The starting design was an antibody Fv of 234 residues for which modelling found no reliable position on the target, a DUF2624 domain-containing protein from Bacillaceae.

Target sequence: MNIIMQQLINQKINSITESEFIQLAHKHGYQVTPAQTKAIFKIIKAQRIDIGNRSQIDQILERLRTETDPYIAGVVDELFEQFQHYLD

Starting design: VH: QVQLVQSGAEVKKPGASVKVSCKASGYIITTHKIHWVRQAPGQGLEWMGYILVFDGDASYHQNFKDRVTMTRDTSISTAYMELSRLRSDDTAVYYCARYGPGGLSAFFLAIWGQGTTVTVSS VL: DIVMSQSPSSLSASVGDRVTITCKSSQSIYRSSTGYYDVAWYQQKPGKSPKLLIYWDSYRASGVPDRFSGSGSGTDFTLTISSLQPEDFATYYCQQTYRGMTFGQGTKLEIK

The predicted pose of the binder on its target:
């Protein structure tokens, strides 16, 4: 695992804006509304995210499933997975 | 109606390359990834990777990453898969596929092309 | 890669029979984000592309008859055809999508 790459990914994830998130989702073939994005951000911005911390990621995804819906949680899960592949 | 229509059968010699096309209709091709899956005669299905049609980024399975290139031309709603340095064990049917339209099916391959037979004869 | 071990590799059954095909994943494929297992089942007839039958372990794809059902827990998954019809002869594949994609090796179902 590349420690420098993980730090760069974490910096990008933790600084992402709502508009950048909508574009990222669209790039991957998903549509999210501004309202859905606000709900997502309430959950993901509640802590500093470390893409290498599987337990933290699982907790975020569980909150998304229960506090929004399984589709939204699935979209965010795939976006996290894309970032995790850069660490392989 | 959403369709993926692939190019016709190919016969190649070992060492050559093949480029298979996948033309989308019934939707805007940039709204979904295109996956590529192959099936050797009498064998199961083998996932090769996908392309994010929106910007052309691709993700390849480790078994193919040094020989496969996935591209697209959005002006003609077409995705491509090119496999180089062909071997006889690359003889297979090659499929393009995409995820379902939305909701929970949006994470599974619901739409498939008809397949393109590539025969590599020594 | 996550291995999907499918059994049996082939079987013969009569019209009207109940048929069960099983698939075992080499590790958990439970996705906490959806609350479902990342497993799907496909039907493939000779000369045709695969057709999605079941996703998220138990959801039927659009147009799939209700005689097809899926279930699973842990690492063990099943596809059941409750009353086999002549048009059901085909090869069936399980698939995981938890980490990349891998398919089972297939089960060829012959009708007698």
């Amino acid at each position: 695992m590349n420690i420098i790459m993980q730090q760069l990914i974490n910096q990008k994830i933790n600084s992402i804006t709502e508009s950048e998130f909508i574009q990222l989702a669209h790039k991957h073939g998903y549509q999210v509304t501004p309202a859905q994005t606000k709900a997502i951000f309430k959950i993901i911005k509640a802590q500093r995210i470390d893409i290498g911390n599987r337990s933290q990621i699982d907790q975020i995804l569980e909150r998304l499933r229960t506090e929004t819906d399984p589709y939204i949680a699935g979209v965010v899960d795939e976006l996290f997975e894309q970032f995790q592949h850069y660490l392989d | 109606q959403v369709q993926l229509v692939q190019s016709g059968a190919e016969v190649k010699k070992p060492g050559a390359s093949v480029k298979v096309s996948c033309k989308a209709s019934g939707y805007i091709i940039t709204t979904h990834k295109i996956h590529w899956v192959r099936q050797a005669p009498g064998q199961g299905l083998e996932w090769m990777g996908y392309i994010l049609v929106f910007d052309g980024d691709a993700s390849y399975h480790q078994n193919f990453k040094d020989r496969v290139t996935m591209t697209r031309d959005t002006s003609i709603s077409t995705a491509y898969m090119e496999l180089s340095r062909l071997r006889s064990d690359d003889t297979a049917v090659y499929y393009c596929a995409r995820y379902g339209p939305g909701g929970l099916s949006a994470f599974f391959l619901a739409i498939w092309g008809q397949g393109t037979t590539v025969t590599v004869s020594s | 890669d996550i291995v999907m071990s499918q059994s049996p590799s082939s079987l013969s059954a009569s019209v009207g029979d109940r048929v069960t095909i099983t698939c075992k994943s080499s590790q958990s494929i439970y996705r906490s984000s959806t609350g479902y297992y990342d497993v799907a089942w496909y039907q493939q007839k000779p000369g045709k592309s695969p057709k999605l039958l079941i996703y998220w372990d138990s959801y039927r794809a659009s147009g799939v008859p209700d005689r097809f059902s899926g279930s699973g827990s842990g690492t063990d998954f099943t596809l059941t055809i409750s009353s086999l019809q002549p048009e059901d002869f085909a090869t069936y594949y399980c698939q995981q999508t938890y980490r990349g994609m891998t398919f089972g090796q297939g089960t060829k179902l012959e009708i007698k």

All structures, and the effect of every substitution on binding, were inferred by computation rather than measured. Residues were numbered sequentially along each chain, with heavy and light denoting the antibody's chains. Each round began from, and was compared with, the best design so far, termed the parent sequence.

In the first round, heavy histidine 32 to asparagine (CDR-H1), heavy aspartate 55 to glutamine (CDR-H2), and light serine 33 to aspartate and threonine 34 to glutamine (CDR-L1) weakened predicted binding. Neither design could be placed reliably, so no contact explained the loss.

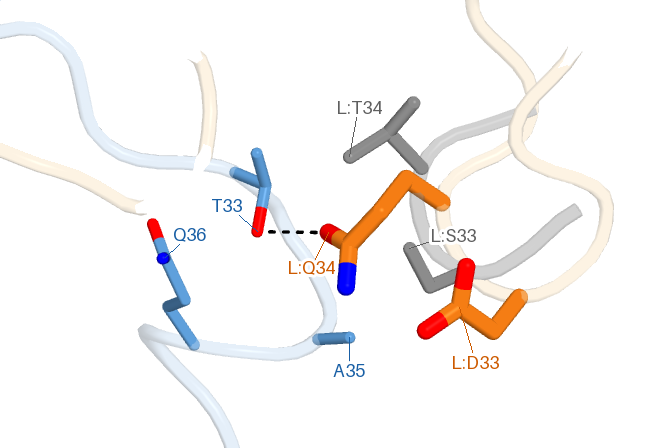
Light serine 33 to aspartate and threonine 34 to glutamine near target Thr33, Ala35 and Gln36, with the old binder laid onto the new pose (old side chains gray, new orange, target blue). Throughout, dashed lines are the polar contacts of just the one model drawn; the discussion ignores those that don't recur across predictions.

With heavy histidine 32 to glutamine, phenylalanine 54 to leucine (CDR-H2) and phenylalanine 107 to isoleucine (CDR-H3), plus light arginine 31 to histidine (CDR-L1), computed binding came out weaker than for the parent sequence. The pose remained uncertain, leaving the cause unknown.

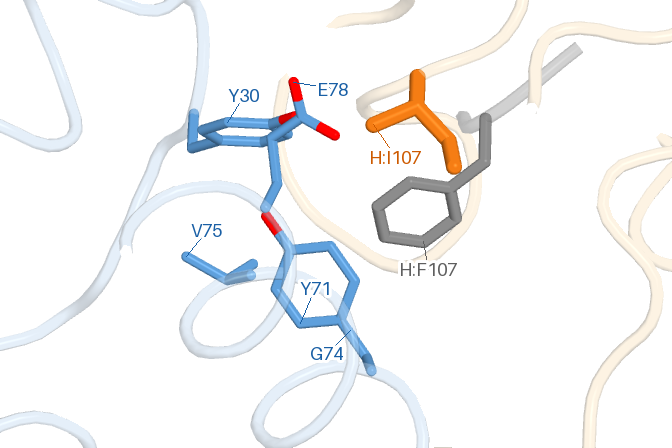
Heavy phenylalanine 107 to isoleucine, with target Tyr30, Tyr71, Gly74, Val75 and Glu78.

Heavy tyrosine 99 to arginine and glycine 103 to valine, both in CDR-H3, yielded a binder predicted to be about equivalent. It too lacked a dependable pose, and the starting design was retained.

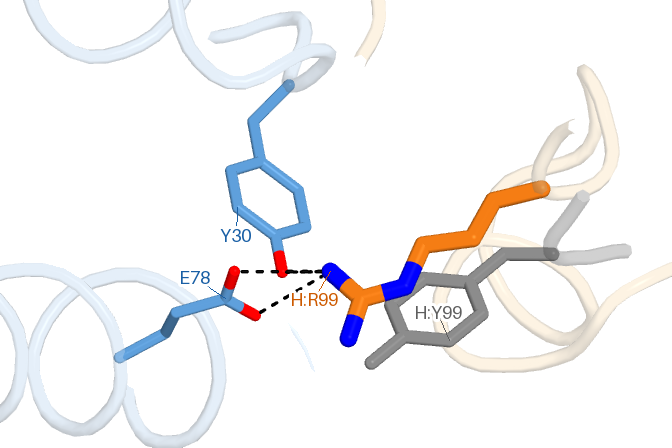
Heavy tyrosine 99 to arginine, with target Tyr30 and Glu78.

The result of light threonine 97 to arginine, in CDR-L3, was improved predicted binding. A defined pose emerged, in which the arginine formed a salt bridge with Glu78 on a target helix. Its long, positive side chain probably supplied an anchor that the short, neutral threonine could not. This design became the parent sequence.

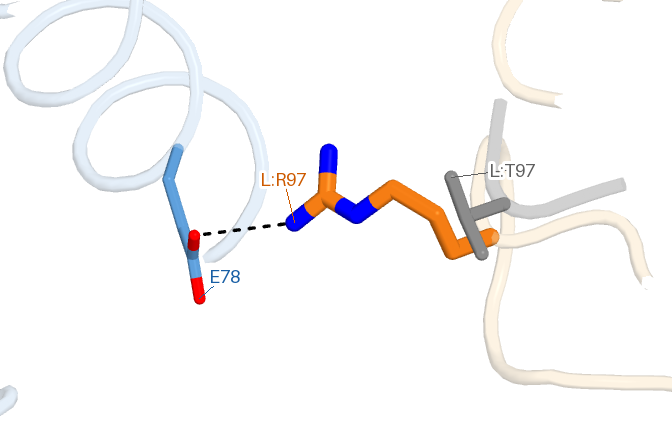
Light threonine 97 to arginine, with target Glu78.

After heavy threonine 31 to asparagine (CDR-H1) and phenylalanine 54 to alanine, modelled binding improved, and both were kept. Heavy Thr31 had only grazed target Gly29, Tyr30 and Gln31, whereas the asparagine rested against target His26 and formed a hydrogen bond with Gly29, backbone to backbone. Heavy Ala54 met target Lys27 as the phenylalanine had. Shedding the ring may have let the loops settle closer, although the two contributions could not be separated.

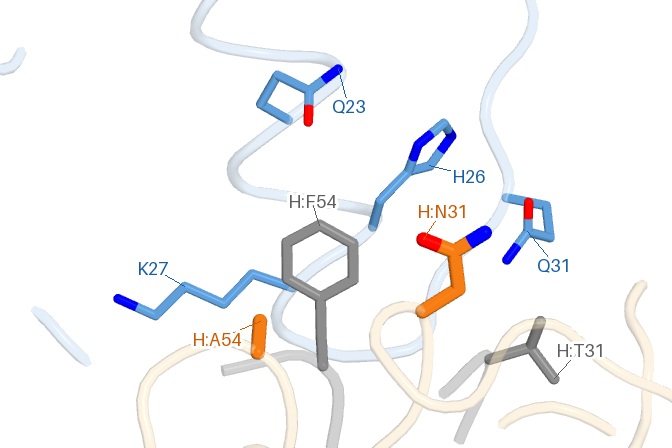
Heavy threonine 31 to asparagine and phenylalanine 54 to alanine, with target Gln23, His26, Lys27 and Gln31.

In round six, heavy leucine 52 to isoleucine (CDR-H2), with light arginine 31 to lysine and serine 32 to isoleucine (CDR-L1), greatly strengthened predicted binding. Heavy Ile52 preserved the packing against target Lys27 and His28. Light Lys31 bridged target Asp77 and Glu81, where arginine had reached only Asp77. Light Ser32 had scarcely met target Glu62 and Arg65, but the isoleucine lay against Asp58 and Glu62, with a backbone hydrogen bond to Arg65. Elsewhere, heavy Phe107 gained contact with target Glu78, and light Tyr36 left target Pro70. Broader charge pairing and a larger nonpolar surface plausibly both helped, and all three substitutions were carried forward.

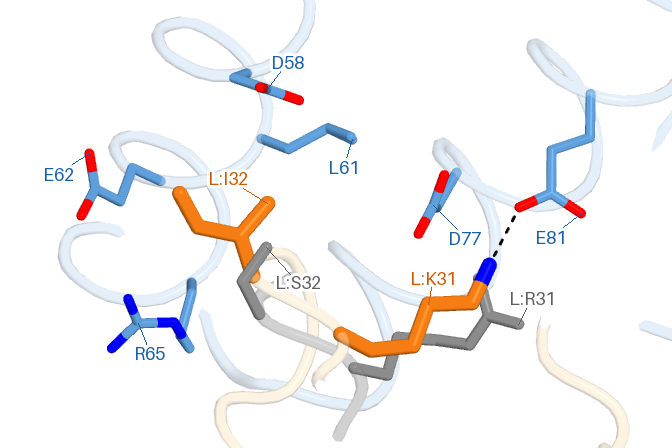
Light serine 32 to isoleucine and arginine 31 to lysine, with target Asp58, Leu61, Glu62, Arg65, Asp77 and Glu81.

With heavy glycine 102 to serine and serine 105 to glutamate (CDR-H3), plus light valine 39 to leucine (CDR-L1), computed binding came out far weaker. None of these positions steadily touched the target before or after. However, light Tyr36 replaced heavy Leu104 against target Pro70, and light Ile32 lost target Asp58 and Glu62. This suggested an indirect change in loop shape, perhaps through loss of the flexible glycine. The set was discarded.

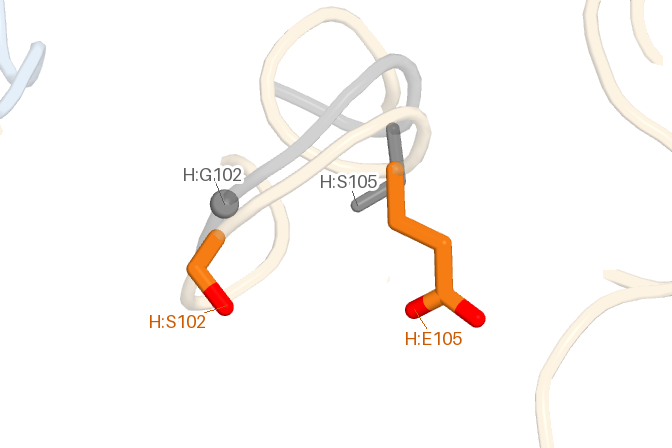
Heavy glycine 102 to serine and serine 105 to glutamate, with no target residue close enough to draw.

Heavy lysine 33 to serine (CDR-H1) and glycine 103 to glutamine yielded a binder predicted to be far looser, and were also dropped. The lysine had lain against target His28, which the short serine hardly reached. The glutamine turned a marginal contact with target Tyr71 into packing, and heavy Asn31 traded its hydrogen bond with target Gly29 for one with His26. Meanwhile, heavy Leu104 left target Pro70 and light Lys31 lost its bridge to target Asp77. The local gains apparently could not offset such widespread losses.

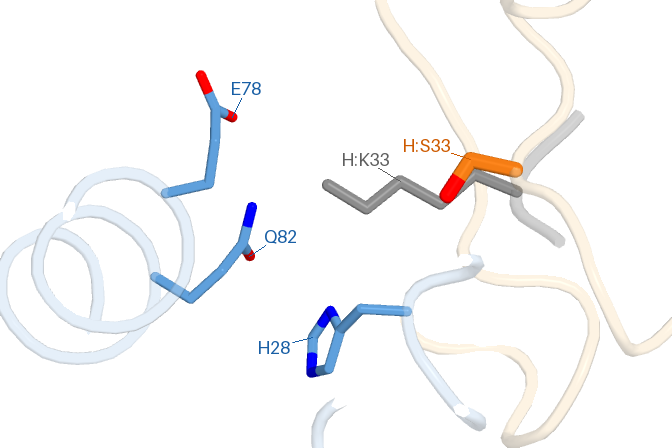
Heavy lysine 33 to serine, with target His28, Glu78 and Gln82.

The outcome of heavy isoleucine 28 to threonine (CDR-H1), with light valine 39 to leucine and aspartate 57 to alanine (CDR-L2), was much poorer predicted binding. These positions made no lasting target contact in either design, so the effect was presumably indirect. Light Tyr36 again replaced heavy Leu104 at target Pro70, while light Lys31 and Ile32 lost target Asp77 and Asp58, respectively. The parent sequence stood.

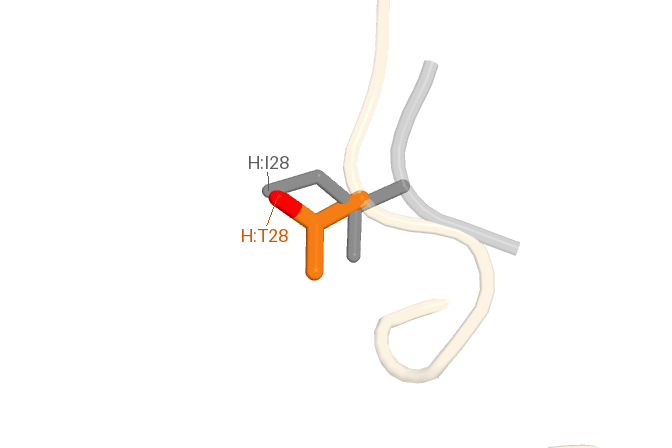
Heavy isoleucine 28 to threonine, with no target residue in drawing range.

After heavy valine 53 to alanine, in CDR-H2, modelled binding held roughly steady. Neither side chain consistently engaged the target, which probably explained the tolerance. The substitution was not kept.

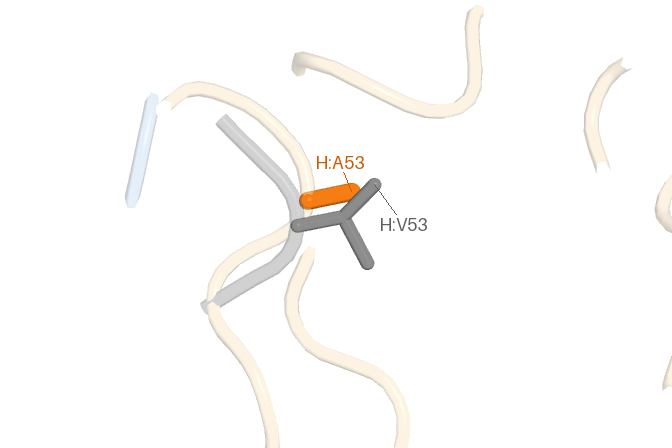
Heavy valine 53 to alanine, with no target residue near enough to show.

In round eleven, light aspartate 38 to serine and valine 39 to leucine (CDR-L1), tyrosine 59 to leucine (CDR-L2) and methionine 101 to arginine (CDR-L3) strengthened predicted binding. None of the old residues had held contact with the target, and of the new ones only light Arg101 brushed it, at Glu78. Yet new salt bridges joined heavy Lys33 to target Glu78 and light Arg97 to target Glu81. The backbone of heavy Ala106 also gained a hydrogen bond to target Tyr30, although heavy Phe107 left target Glu78. Removing an acid and adding a base may have better suited this acidic helix. All four substitutions entered the parent sequence.

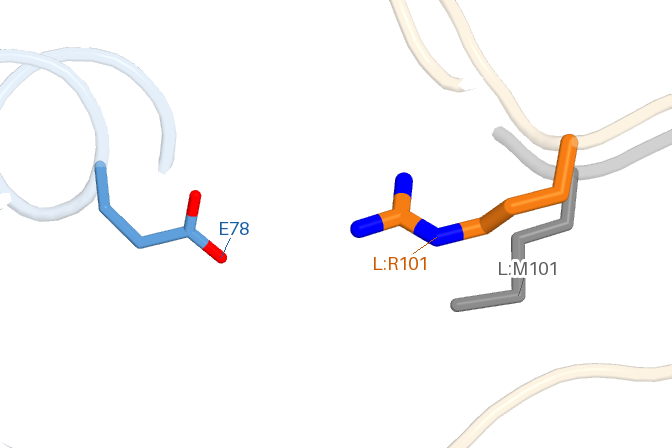
Light methionine 101 to arginine, with target Glu78.

With heavy serine 105 to glutamate and light aspartate 57 to alanine, computed binding came out about equal, and neither was adopted. Both positions remained without stable target contacts. Their tolerance here suggested that the earlier large losses owed more to the accompanying substitutions or to the different parent sequence.

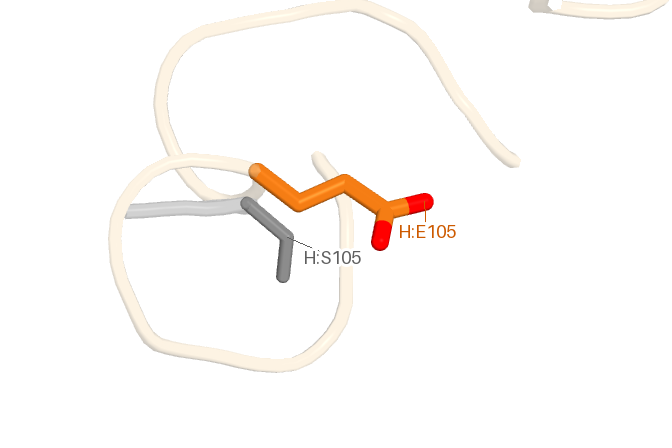
Heavy serine 105 to glutamate, with no target residue close enough to draw.

Heavy tyrosine 99 to leucine and serine 105 to glutamate, with light lysine 31 to arginine and serine 58 to tyrosine (CDR-L2), yielded a binder of similar predicted strength. Heavy position 99 shifted its glancing contacts from target Tyr30 and Glu78 to His28 and Tyr30, while heavy 105 and light 58 stayed unengaged. Light Arg31 kept the bridges to target Asp77 and Glu81, implying that either base could serve. Light Tyr36 regained target Pro70, but heavy Ala106 lost its hydrogen bond to target Tyr30, and light Arg97 its bridge to target Glu81. The parent sequence was retained.

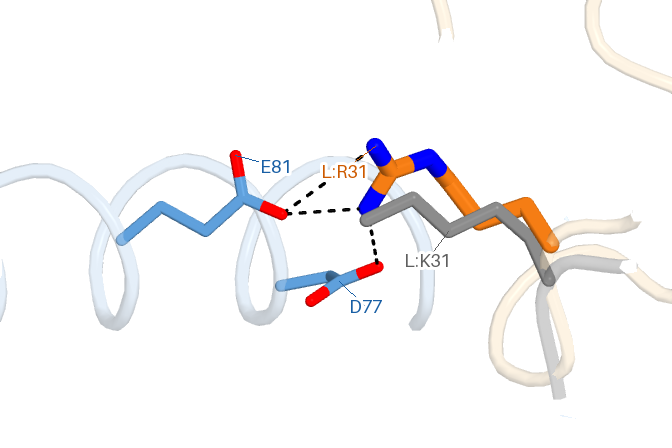
Light lysine 31 to arginine, with target Asp77 and Glu81.

The net result of heavy serine 105 to glutamate, with light aspartate 57 to alanine and arginine 99 to serine (CDR-L3), was essentially unchanged predicted binding. Light Arg99 had sat near target Arg54, a potentially repulsive pairing, whereas none of the new residues held a target contact. Heavy Tyr50 gained packing with target Gln82, light Arg101 took over the bridge to target Glu81 from light Lys31, and heavy Leu104 left target Tyr71. Gains and losses may have cancelled, and the set was not kept.

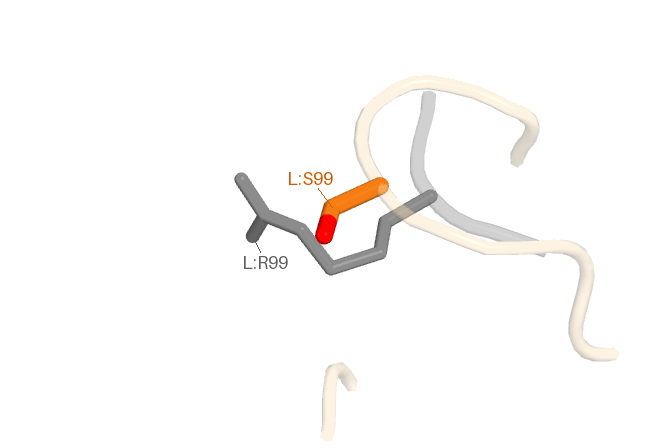
Light arginine 99 to serine, with no target residue in drawing range.

After light serine 33 to threonine, modelled binding deteriorated sharply, and the substitution was rejected. The serine had nestled against target Leu61, Ala73 and Asp77, hydrogen bonding to Asp77. Threonine kept the packing and added target Gly74 but lost the hydrogen bond. Light Ile32 moved from target Asp58 to Leu61, light Arg101 replaced light Lys31 at target Glu81, and heavy Ala106 no longer lay against target Tyr30. The extra methyl group probably crowded a snug site and displaced the loop.

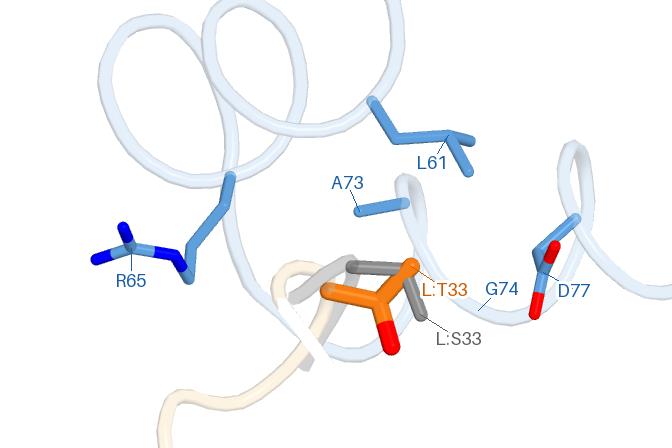
Light serine 33 to threonine, with target Leu61, Arg65, Ala73, Gly74 and Asp77.

The best design overall came from round eleven. It had a confidently modelled interface and was predicted to bind far better than the starting design.

Final design: VH: QVQLVQSGAEVKKPGASVKVSCKASGYIITNHKIHWVRQAPGQGLEWMGYIIVADGDASYHQNFKDRVTMTRDTSISTAYMELSRLRSDDTAVYYCARYGPGGLSAFFLAIWGQGTTVTVSS VL: DIVMSQSPSSLSASVGDRVTITCKSSQSIYKISTGYYSLAWYQQKPGKSPKLLIYWDSLRASGVPDRFSGSGSGTDFTLTISSLQPEDFATYYCQQRYRGRTFGQGTKLEIK

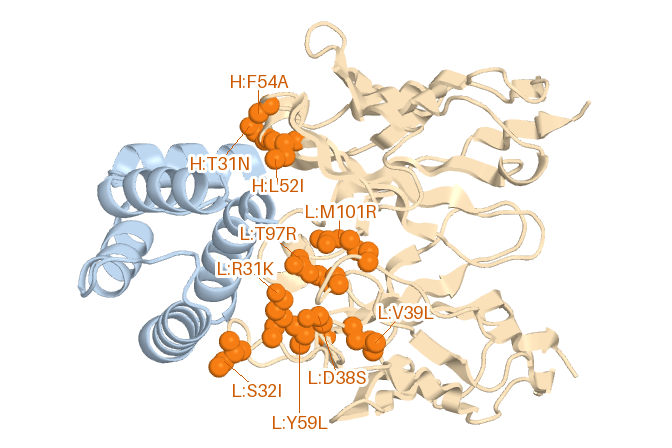
The whole final complex, with the target pale blue, the binder pale orange and side chains that differ from the start as orange spheres.

Taken together, the predictions favored positive side chains facing target Asp77, Glu78 and Glu81: arginine at light 97, the one gain traced to a single substitution, lysine or arginine at light 31, and lysine at heavy 33. Beside these, they favored nonpolar isoleucine at light 32 and a small, hydrogen-bonding serine at light 33. Hydrophobic heavy Leu104 and Phe107 covered the patch around target Tyr30, Pro70, Tyr71 and Val75, while heavy Asn31, Ile52 and Ala54 fitted along target His26 to Gly29, and acidic heavy Asp55 paired with target Lys27. The predictions disfavored even the modest bulk of threonine at light 33 and, less specifically, combinations that shortened heavy Lys33, replaced heavy Gly102 or otherwise drew heavy Leu104 and CDR-L1 away from their target contacts.